# Side-chain changes in an antibody Fv designed against AriR

The target is the two-component-system connector protein AriR, from Gammaproteobacteria.

Target sequence: MMVKMMNTAITQQPDIYSALPDHVLSDYFRHAGDALAEEAMVLGAAIRHILIKGEHINNKNIILSLIQTLEVTDDIVHADVIRKTLEIVVGHTIDDI

Starting antibody Fv, numbered sequentially along each chain: VH: QVQLQESGPGLVKPSETLSLTCTVSGFSITSGLLHWVRQAPGKGLEWLGVIYKRVPLSYNTPFTSRLTISVDTSKNQFSLKLSSVTAADTAVYYCARSEGLSIDHWGQGTLVTVSS VL: EIVLTQSPDFQSVTPKEKVTITCRASQSVDNHLHWYQQKPDQSPKLLIKKASKLLSGIPSRFSGSGSGTDFTLTINSLEAEDAATYYCQQFDPDPGTFGQGTKLEIK

Structure prediction before any mutation:
Amino acid sequence: MMVKMMNTAITQQPDIYSALPDHVLSDYFRHAGDALAEEAMVLGAAIRHILIKGEHINNKNIILSLIQTLEVTDDIVHADVIRKTLEIVVGHTIDDI
Amino acid sequence: QVQLQESGPGLVKPSETLSLTCTVSGFSITSGLLHWVRQAPGKGLEWLGVIYKRVPLSYNTPFTSRLTISVDTSKNQFSLKLSSVTAADTAVYYCARSEGLSIDHWGQGTLVTVSS
Amino acid sequence: EIVLTQSPDFQSVTPKEKVTITCRASQSVDNHLHWYQQKPDQSPKLLIKKASKLLSGIPSRFSGSGSGTDFTLTINSLEAEDAATYYCQQFDPDPGTFGQGTKLEIK
């Protein structure tokens, strides 16, 4: 019962997060669940974009990918989701913010 | 109204550290990507690195061991330190800003000469 | 690393002529290719971003085209003030690179 429920909602997220070397960042998104569902989708898109280009997945490359996406995003609501995702990743990347 | 201004010594001795500061006005240092670019006399533009807020995102490959880019948000400034300089590091150094990945604002540049 | 190769390196041109400068990327950069003008003893200035988007305040005689690996900057009716070195640039996460430059002189 519990394992089946966890597999239906979370299985899509773990596939994307398995490529993310920053375990603190991936655990932050996993434990947030629905509260960060849109931000998790944005993060997943950034990770897939990096993988398609054949580049290393790290927080600095994720930040650059999110900035590039934000530059071409006209939808104000979607842009705000990208900004929130960006702030989360930046916060997990520098220790003196 | 956006302005960037480089400052620092114009002459640096070989093997020492080149240190430059960029003072930014007309925008917050935390609102865009901040770059250092240089140009050796009579040569083309050479990108050095980029920082976003306090995170150095990328350094150009030849400089990864010698270059540090940092930010002082309280002074609206960001800095370059390039260690172990040689005559090959003689150049005009530009600080610059981008909203996305195109550099839309440039400082006036400062010539740094590496010489005994 | 993505190498940007410009052509020509140098061109002597007559005012009012149409000038074409090319930039070839060693691998696809989609439309993430930008053009800069640098006049003698001045800082570079962004002319065109994302291959074809002309910045506000830049004369309409400038235009850009291309995608993938082959890009073109065009000056439709050259003016004396356009004597400068032109650079293409890409920054698709890491590292950013510039072309070697194309110097235009007025004849």

All structures and outcomes here were predicted by computer, and none was measured in the laboratory.

## Mutant 1: heavy-chain 56 and light-chain 93

Heavy-chain Pro56→Ser + light-chain Pro93→Gly came out ahead of the starting design in the prediction. Ser56 kept the proline's backbone hydrogen bond to target Lys60 and added packing against target Asp96. Light-chain Pro93 had rested on target Lys53 and Leu64, whereas the glycine only grazed target Glu55. Elsewhere, heavy-chain Tyr52 reached target Ile63, heavy-chain Leu101 reached target Ile67, and the backbone of light-chain Asp92 hydrogen-bonded to target Lys53.

Removing rigid prolines may have let the loops settle, but neither change could be credited separately. Both were carried forward in the running best.

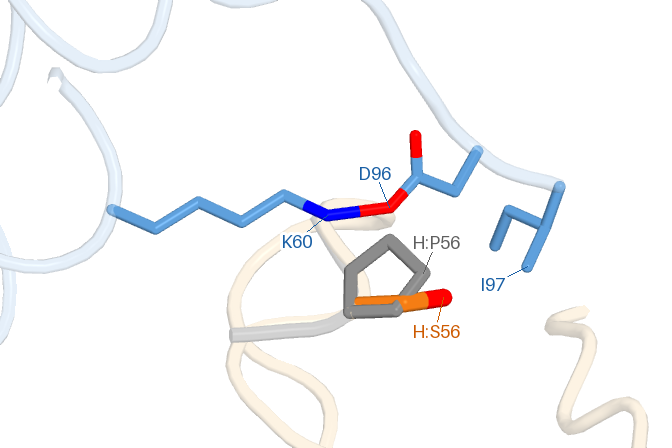
Heavy-chain Pro56→Ser, with the old side chain in gray, the new one in orange, and target Lys60, Asp96 and Ile97 in blue. Dashes in these pictures mark polar contacts in a single prediction; the text counts only contacts that most of the models share.

## Mutant 2: heavy-chain 54 and 102

Heavy-chain Arg54→Tyr + heavy-chain Ser102→Tyr scored below the running best and was dropped. Arg54 had formed a salt bridge with target Asp95 and leaned on target Ile97. The uncharged tyrosine lay against target Val90 and Asp96 instead. At position 102, serine and tyrosine alike only brushed target Glu71. This mutant did not show which change was responsible.

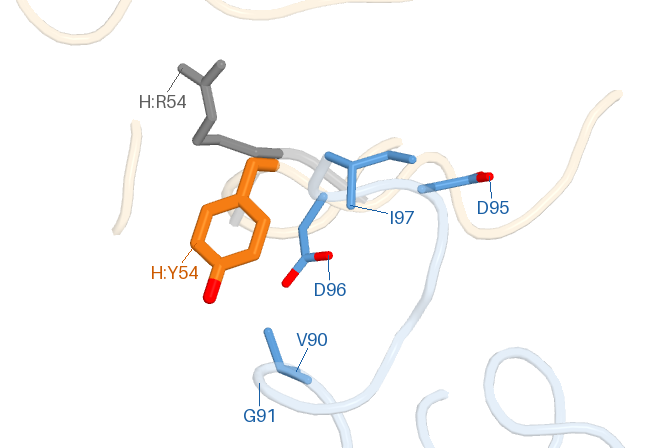
Heavy-chain Arg54→Tyr beside target Val90, Asp95, Asp96 and Ile97.

## Mutant 3: heavy-chain 101

Heavy-chain Leu101→Tyr was predicted to diminish binding and was not kept. The leucine had nestled against target Leu64, Ile67 and Gln68. Tyrosine retained those contacts and added hydrogen bonds to the backbone of target Leu64 and, through its own backbone, to target Glu71. However, light-chain Asp92 lost its backbone hydrogen bond to target Gln68. The larger ring may have fitted only at its neighbors' expense.

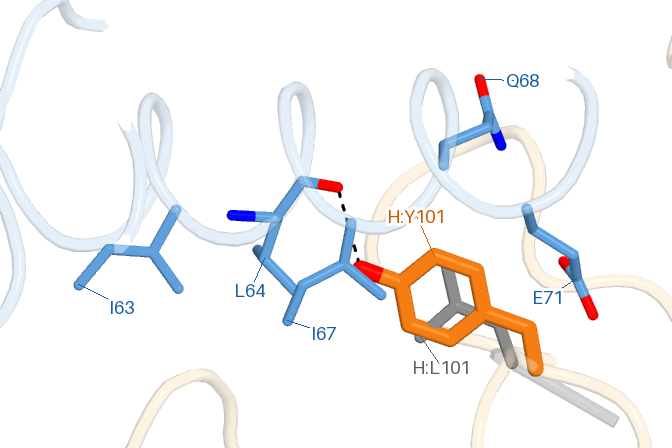
Heavy-chain Leu101→Tyr among target Leu64, Ile67, Gln68 and Glu71.

## Mutant 4: heavy-chain 52

With heavy-chain Tyr52→His, the design came out behind in the prediction, so tyrosine stayed. Its ring had covered a hydrophobic patch of target Ile63, Ile67, Leu86 and Val90, which histidine scarcely reached. Heavy-chain Ser102 gained a hydrogen bond to target Glu71, and light-chain Lys50 met target Val72. These gains apparently could not make up for a smaller, more polar ring over a greasy surface.

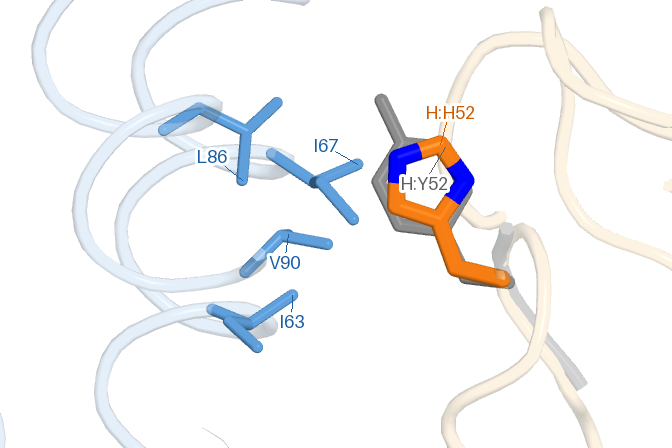
Heavy-chain Tyr52→His facing target Ile63, Ile67, Leu86 and Val90.

## Mutant 5: heavy-chain 100

Heavy-chain Gly100→Asp scored far below the running best and was discarded. Glycine had made only marginal contact with target Ile67 and Glu71. The mutant could not be placed reliably on the target, so there were no new contacts to interpret. A carboxylate would plausibly be unwelcome between a hydrophobic isoleucine and a glutamate of like charge.

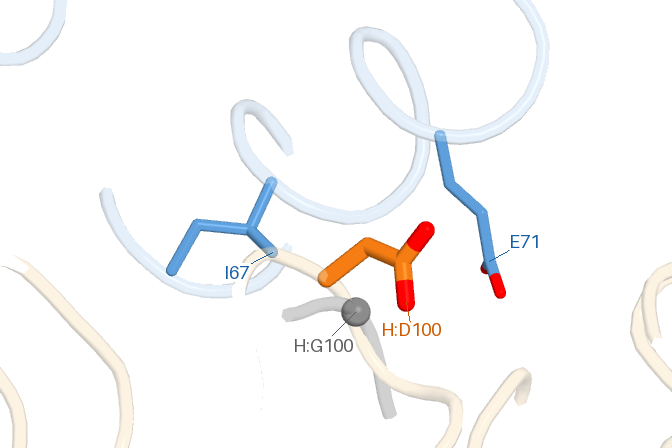
Heavy-chain Gly100→Asp with target Ile67 and Glu71.

## Mutant 6: heavy-chain 100

Heavy-chain Gly100→Leu was predicted to boost binding and joined the running best. Where glycine had hardly met the target, leucine lay against target Ile67, Leu70 and Glu71. Heavy-chain Ser56 also gained a side-chain hydrogen bond to target Lys60. The leucine probably filled vacant space beside the helix with nonpolar surface, suggesting that aspartate's difficulty had been its charge more than its size.

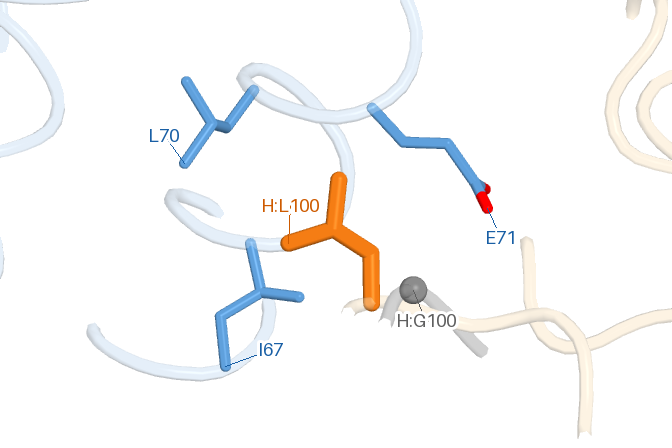
Heavy-chain Gly100→Leu next to target Ile67, Leu70 and Glu71.

## Mutant 7: heavy-chain 54

On its own, heavy-chain Arg54→Tyr scored about level with the running best and was not adopted. Arginine's salt bridge to target Asp95, backbone pairing with target Asp96 and contact with target Ile97 gave way to packing against target Val90 and a hydrogen bond to that residue's backbone. Heavy-chain Ser56 shifted its hydrogen bonding from target Asp96 to Asp95.

The exchange appeared roughly even. It cast suspicion on heavy-chain Ser102→Tyr in mutant 2, although that change was never isolated and the running best had since changed.

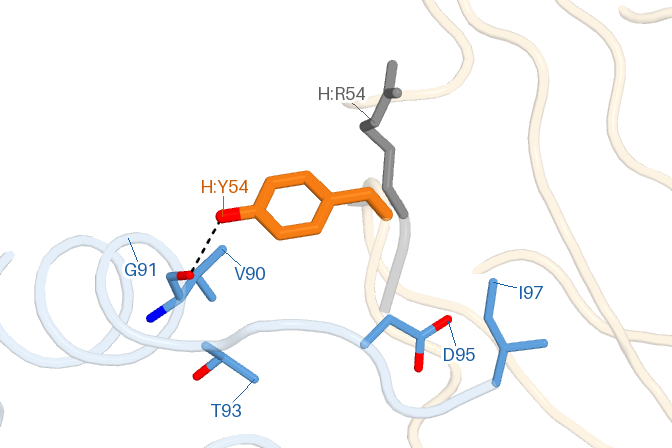
Heavy-chain Arg54→Tyr near target Val90, Thr93, Asp95 and Ile97.

## Mutant 8: heavy-chain 101

Heavy-chain Leu101→Tyr, now next to Leu100, came out far behind in the prediction and was set aside. Tyrosine preserved the leucine's contacts with target Ile67, Gln68 and Glu71 and added a hydrogen bond to the backbone of target Leu64. The losses lay in another loop: heavy-chain Tyr52 left target Ile63, heavy-chain Arg54 lost its backbone pairing with target Asp96, and heavy-chain Ser56 lost its side-chain hydrogen bond to target Lys60. Accommodating the ring may have disturbed the fit across the interface.

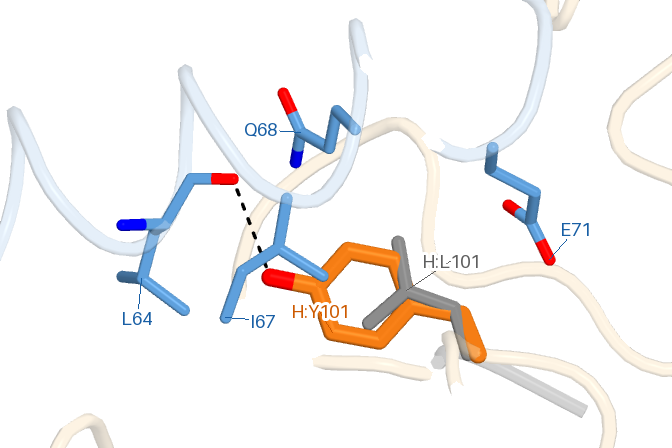
Heavy-chain Leu101→Tyr alongside target Leu64, Ile67, Gln68 and Glu71.

## Mutant 9: heavy-chain 101

Heavy-chain Leu101→Asn was predicted to diminish binding sharply, and leucine was retained. Asparagine touched and hydrogen-bonded to target Glu71 but gave up the packing against target Ile67 and Gln68. Heavy-chain Arg54 also lost its packing with target Asp95 and Ile97. Because asparagine is not much smaller than leucine, the result suggested that nonpolar character mattered here as well as size.

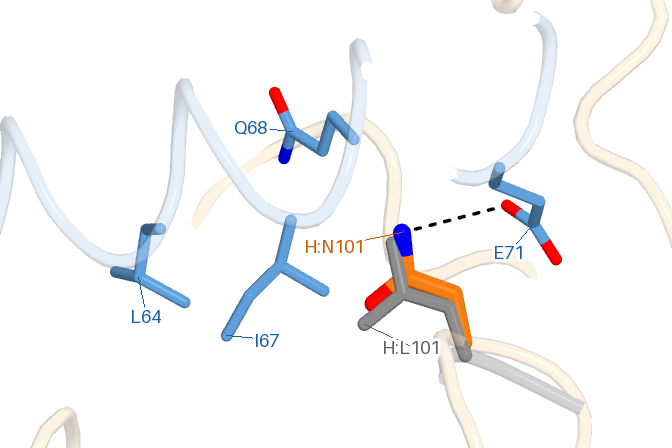
Heavy-chain Leu101→Asn with target Leu64, Ile67, Gln68 and Glu71.

## Mutant 10: light-chain 92

Light-chain Asp92→Gly scored above the running best and took its place. Both residues hydrogen-bonded to target Lys53 and Gln68 through their backbone, so the local contacts did not explain the gain. Elsewhere, light-chain His32 gained packing and a hydrogen bond with target Glu71, and the backbone of heavy-chain Ser102 bonded to the same glutamate. Removing a charge or loosening the loop may have allowed this closer fit.

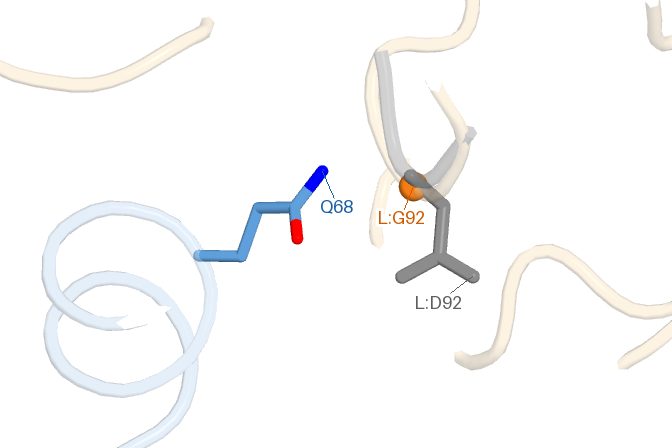
Light-chain Asp92→Gly beside target Gln68.

## Mutant 11: heavy-chain 101

Heavy-chain Leu101→Gly came out behind in the prediction and was not carried forward. The backbone hydrogen bond to target Glu71 survived, but the leucine's packing against target Ile67, Gln68 and Glu71 vanished. Heavy-chain Arg54 and Ser56 rearranged their contacts around target Asp95 and Asp96, and heavy-chain Leu57 reached target Leu64. Leaving part of the helix uncovered was the likely cost.

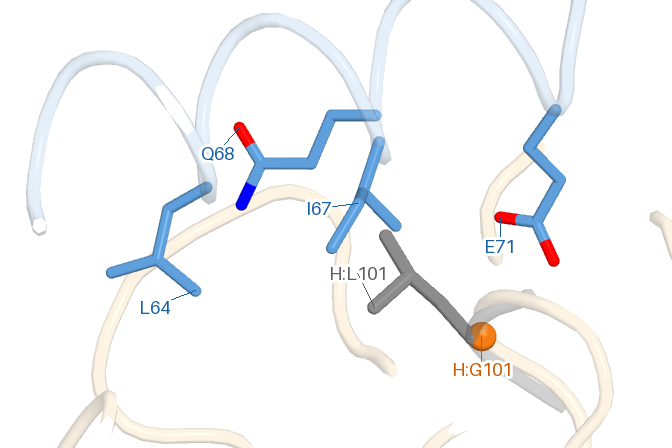
Heavy-chain Leu101→Gly opposite target Leu64, Ile67, Gln68 and Glu71.

## Mutant 12: light-chain 32

Light-chain His32→Phe was predicted to diminish binding, so histidine remained. It had touched target Gln68, Glu71 and Val72 while hydrogen-bonding to the glutamate and to the glutamine's backbone. Phenylalanine kept only the packing against target Gln68 and Val72. Heavy-chain Leu101 and Ser102 also lost contacts with target Glu71. A larger nonpolar ring may have unsettled the arrangement around that glutamate.

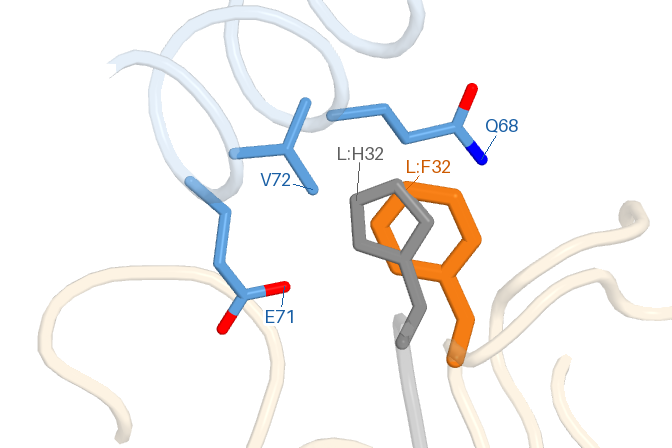
Light-chain His32→Phe near target Gln68, Glu71 and Val72.

## Mutant 13: heavy-chain 54

Heavy-chain Arg54→Thr left predicted binding essentially unchanged, and the running best stood. Threonine merely skimmed target Asp95, without arginine's salt bridge to it or the backbone pairing with target Asp96. Together with mutant 7, this implied that the salt bridge contributed little overall, as often happens when water competes for charged groups.

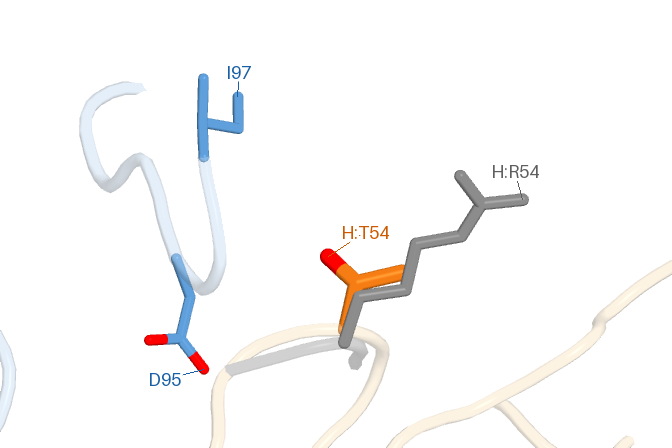
Heavy-chain Arg54→Thr with target Asp95 and Ile97.

## Mutant 14: light-chain 34

Light-chain His34→Tyr came out about even in the prediction and was not kept. Histidine had only just reached target Glu71, while tyrosine pressed against it and formed a hydrogen bond. Meanwhile, heavy-chain Arg54 and Ser56 lost backbone hydrogen bonds to target Asp96. A gain at the helix may have been cancelled by losses at the target's tail.

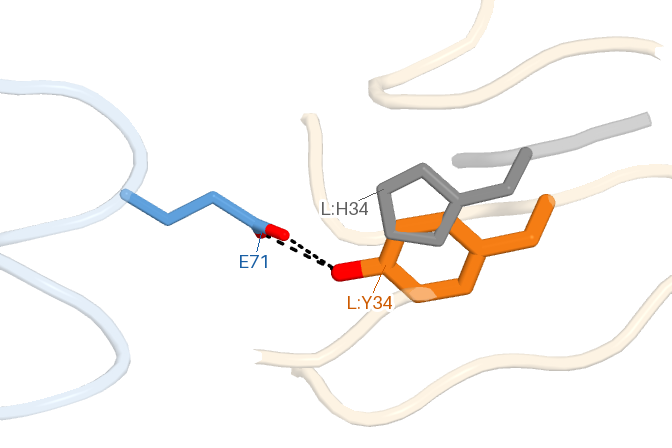
Light-chain His34→Tyr next to target Glu71.

## Mutant 15: light-chain 32

Light-chain His32→Pro scored on a par with the running best, which stayed in place. Of the histidine's contacts, proline kept only that with target Val72, while light-chain Asn31 moved against target Gln68.

The histidine's hydrogen bonds thus seemed dispensable, and their loss alone could not explain mutant 12. Perhaps the compact proline let a neighbor compensate where phenylalanine did not.

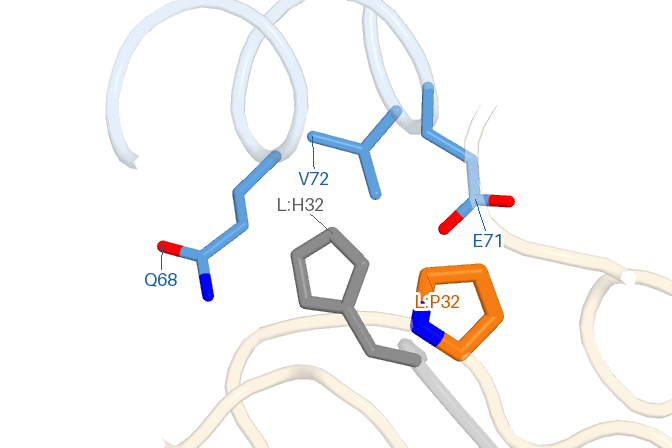
Light-chain His32→Pro facing target Gln68, Glu71 and Val72.

## Mutant 16: heavy-chain 52 and 101

Heavy-chain Tyr52→Leu + heavy-chain Leu101→Tyr scored far below the running best and was rejected. Leu52 made only glancing contact with the hydrophobic patch that tyrosine had covered. Tyr101 still met target Ile67 and Gln68 but no longer engaged target Glu71. The antibody shifted on the target, and heavy-chain Ser102 and light-chain His32 lost their hydrogen bonds to that glutamate. Both positions had been sensitive before, and the loss could not be divided between them.

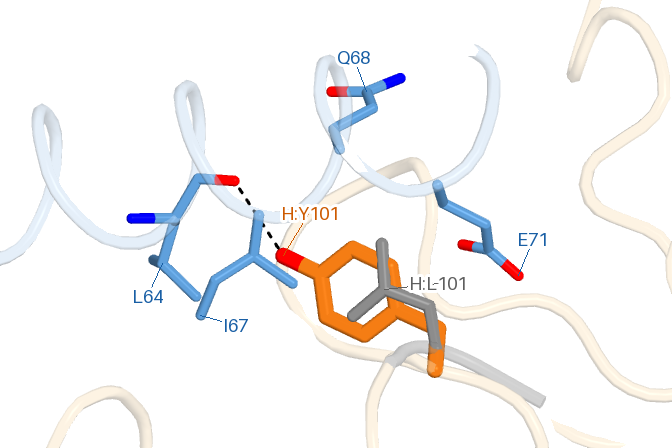
Heavy-chain Leu101→Tyr shown with target Leu64, Ile67, Gln68 and Glu71.

## Mutant 17: heavy-chain 57

Heavy-chain Leu57→Trp was predicted to diminish binding greatly and was dropped. Leucine had rested on target Ile63, whereas tryptophan spread across target Lys60, Ile63, Leu64 and Ile67. Heavy-chain Tyr52 lost target Ile63, and heavy-chain Ser56 lost its side-chain hydrogen bond to target Lys60 and its packing against target Asp96. The bulky indole probably won its own contacts by displacing those of its neighbors.

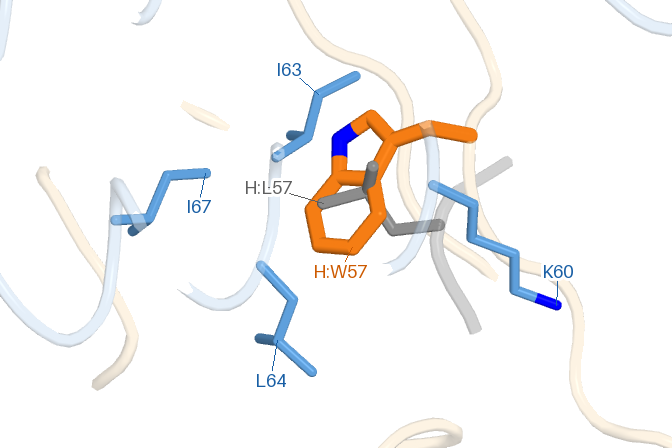
Heavy-chain Leu57→Trp among target Lys60, Ile63, Leu64 and Ile67.

## The overall best design

Mutant 10 was the overall best and came out far ahead of the starting design in the prediction, with a confidently modelled interface. It carried heavy-chain Pro56→Ser + heavy-chain Gly100→Leu + light-chain Asp92→Gly + light-chain Pro93→Gly.

Final sequence: VH: QVQLQESGPGLVKPSETLSLTCTVSGFSITSGLLHWVRQAPGKGLEWLGVIYKRVSLSYNTPFTSRLTISVDTSKNQFSLKLSSVTAADTAVYYCARSELLSIDHWGQGTLVTVSS VL: EIVLTQSPDFQSVTPKEKVTITCRASQSVDNHLHWYQQKPDQSPKLLIKKASKLLSGIPSRFSGSGSGTDFTLTINSLEAEDAATYYCQQFGGDPGTFGQGTKLEIK

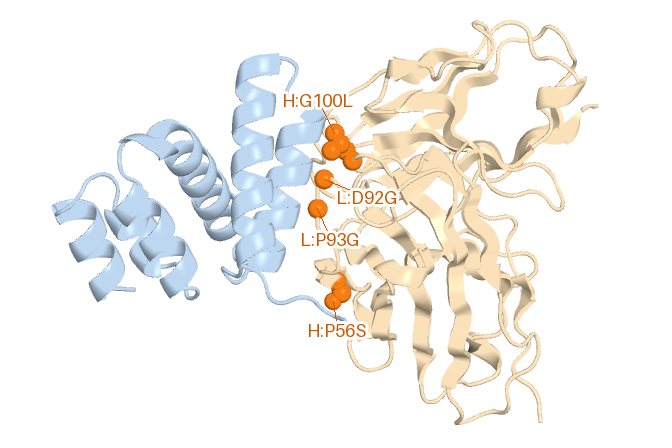
The whole final complex, with the target in pale blue, the antibody in pale orange, and side chains that differ from the start as orange spheres.

## What AriR wants from a binder

The predictions favored well-fitted nonpolar cover for target Ile63, Ile67, Leu70, Leu86 and Val90. The heavy chain supplied it through a large aromatic ring, Tyr52, and the medium-sized aliphatic side chains of Leu57, Leu100 and Leu101.

Around this core, the favored design hydrogen-bonded to target Lys60, Gln68, Glu71 and Asp96, often through its backbone. Glycine was preferred to aspartate at light-chain 92, while heavy-chain Ser56 and light-chain Gly93 were preferred to prolines as a pair. Light-chain 32 accepted histidine or proline, light-chain 34 histidine or tyrosine, and heavy-chain 54 arginine, tyrosine or threonine.

In the heavy chain, the predictions argued against aspartate at 100, histidine at 52, tryptophan at 57, and an aromatic, polar or absent side chain at 101. They also disfavored phenylalanine at light-chain 32. Larger side chains were favored where there appeared to be room to fill, but not where their new contacts came with losses elsewhere in the interface.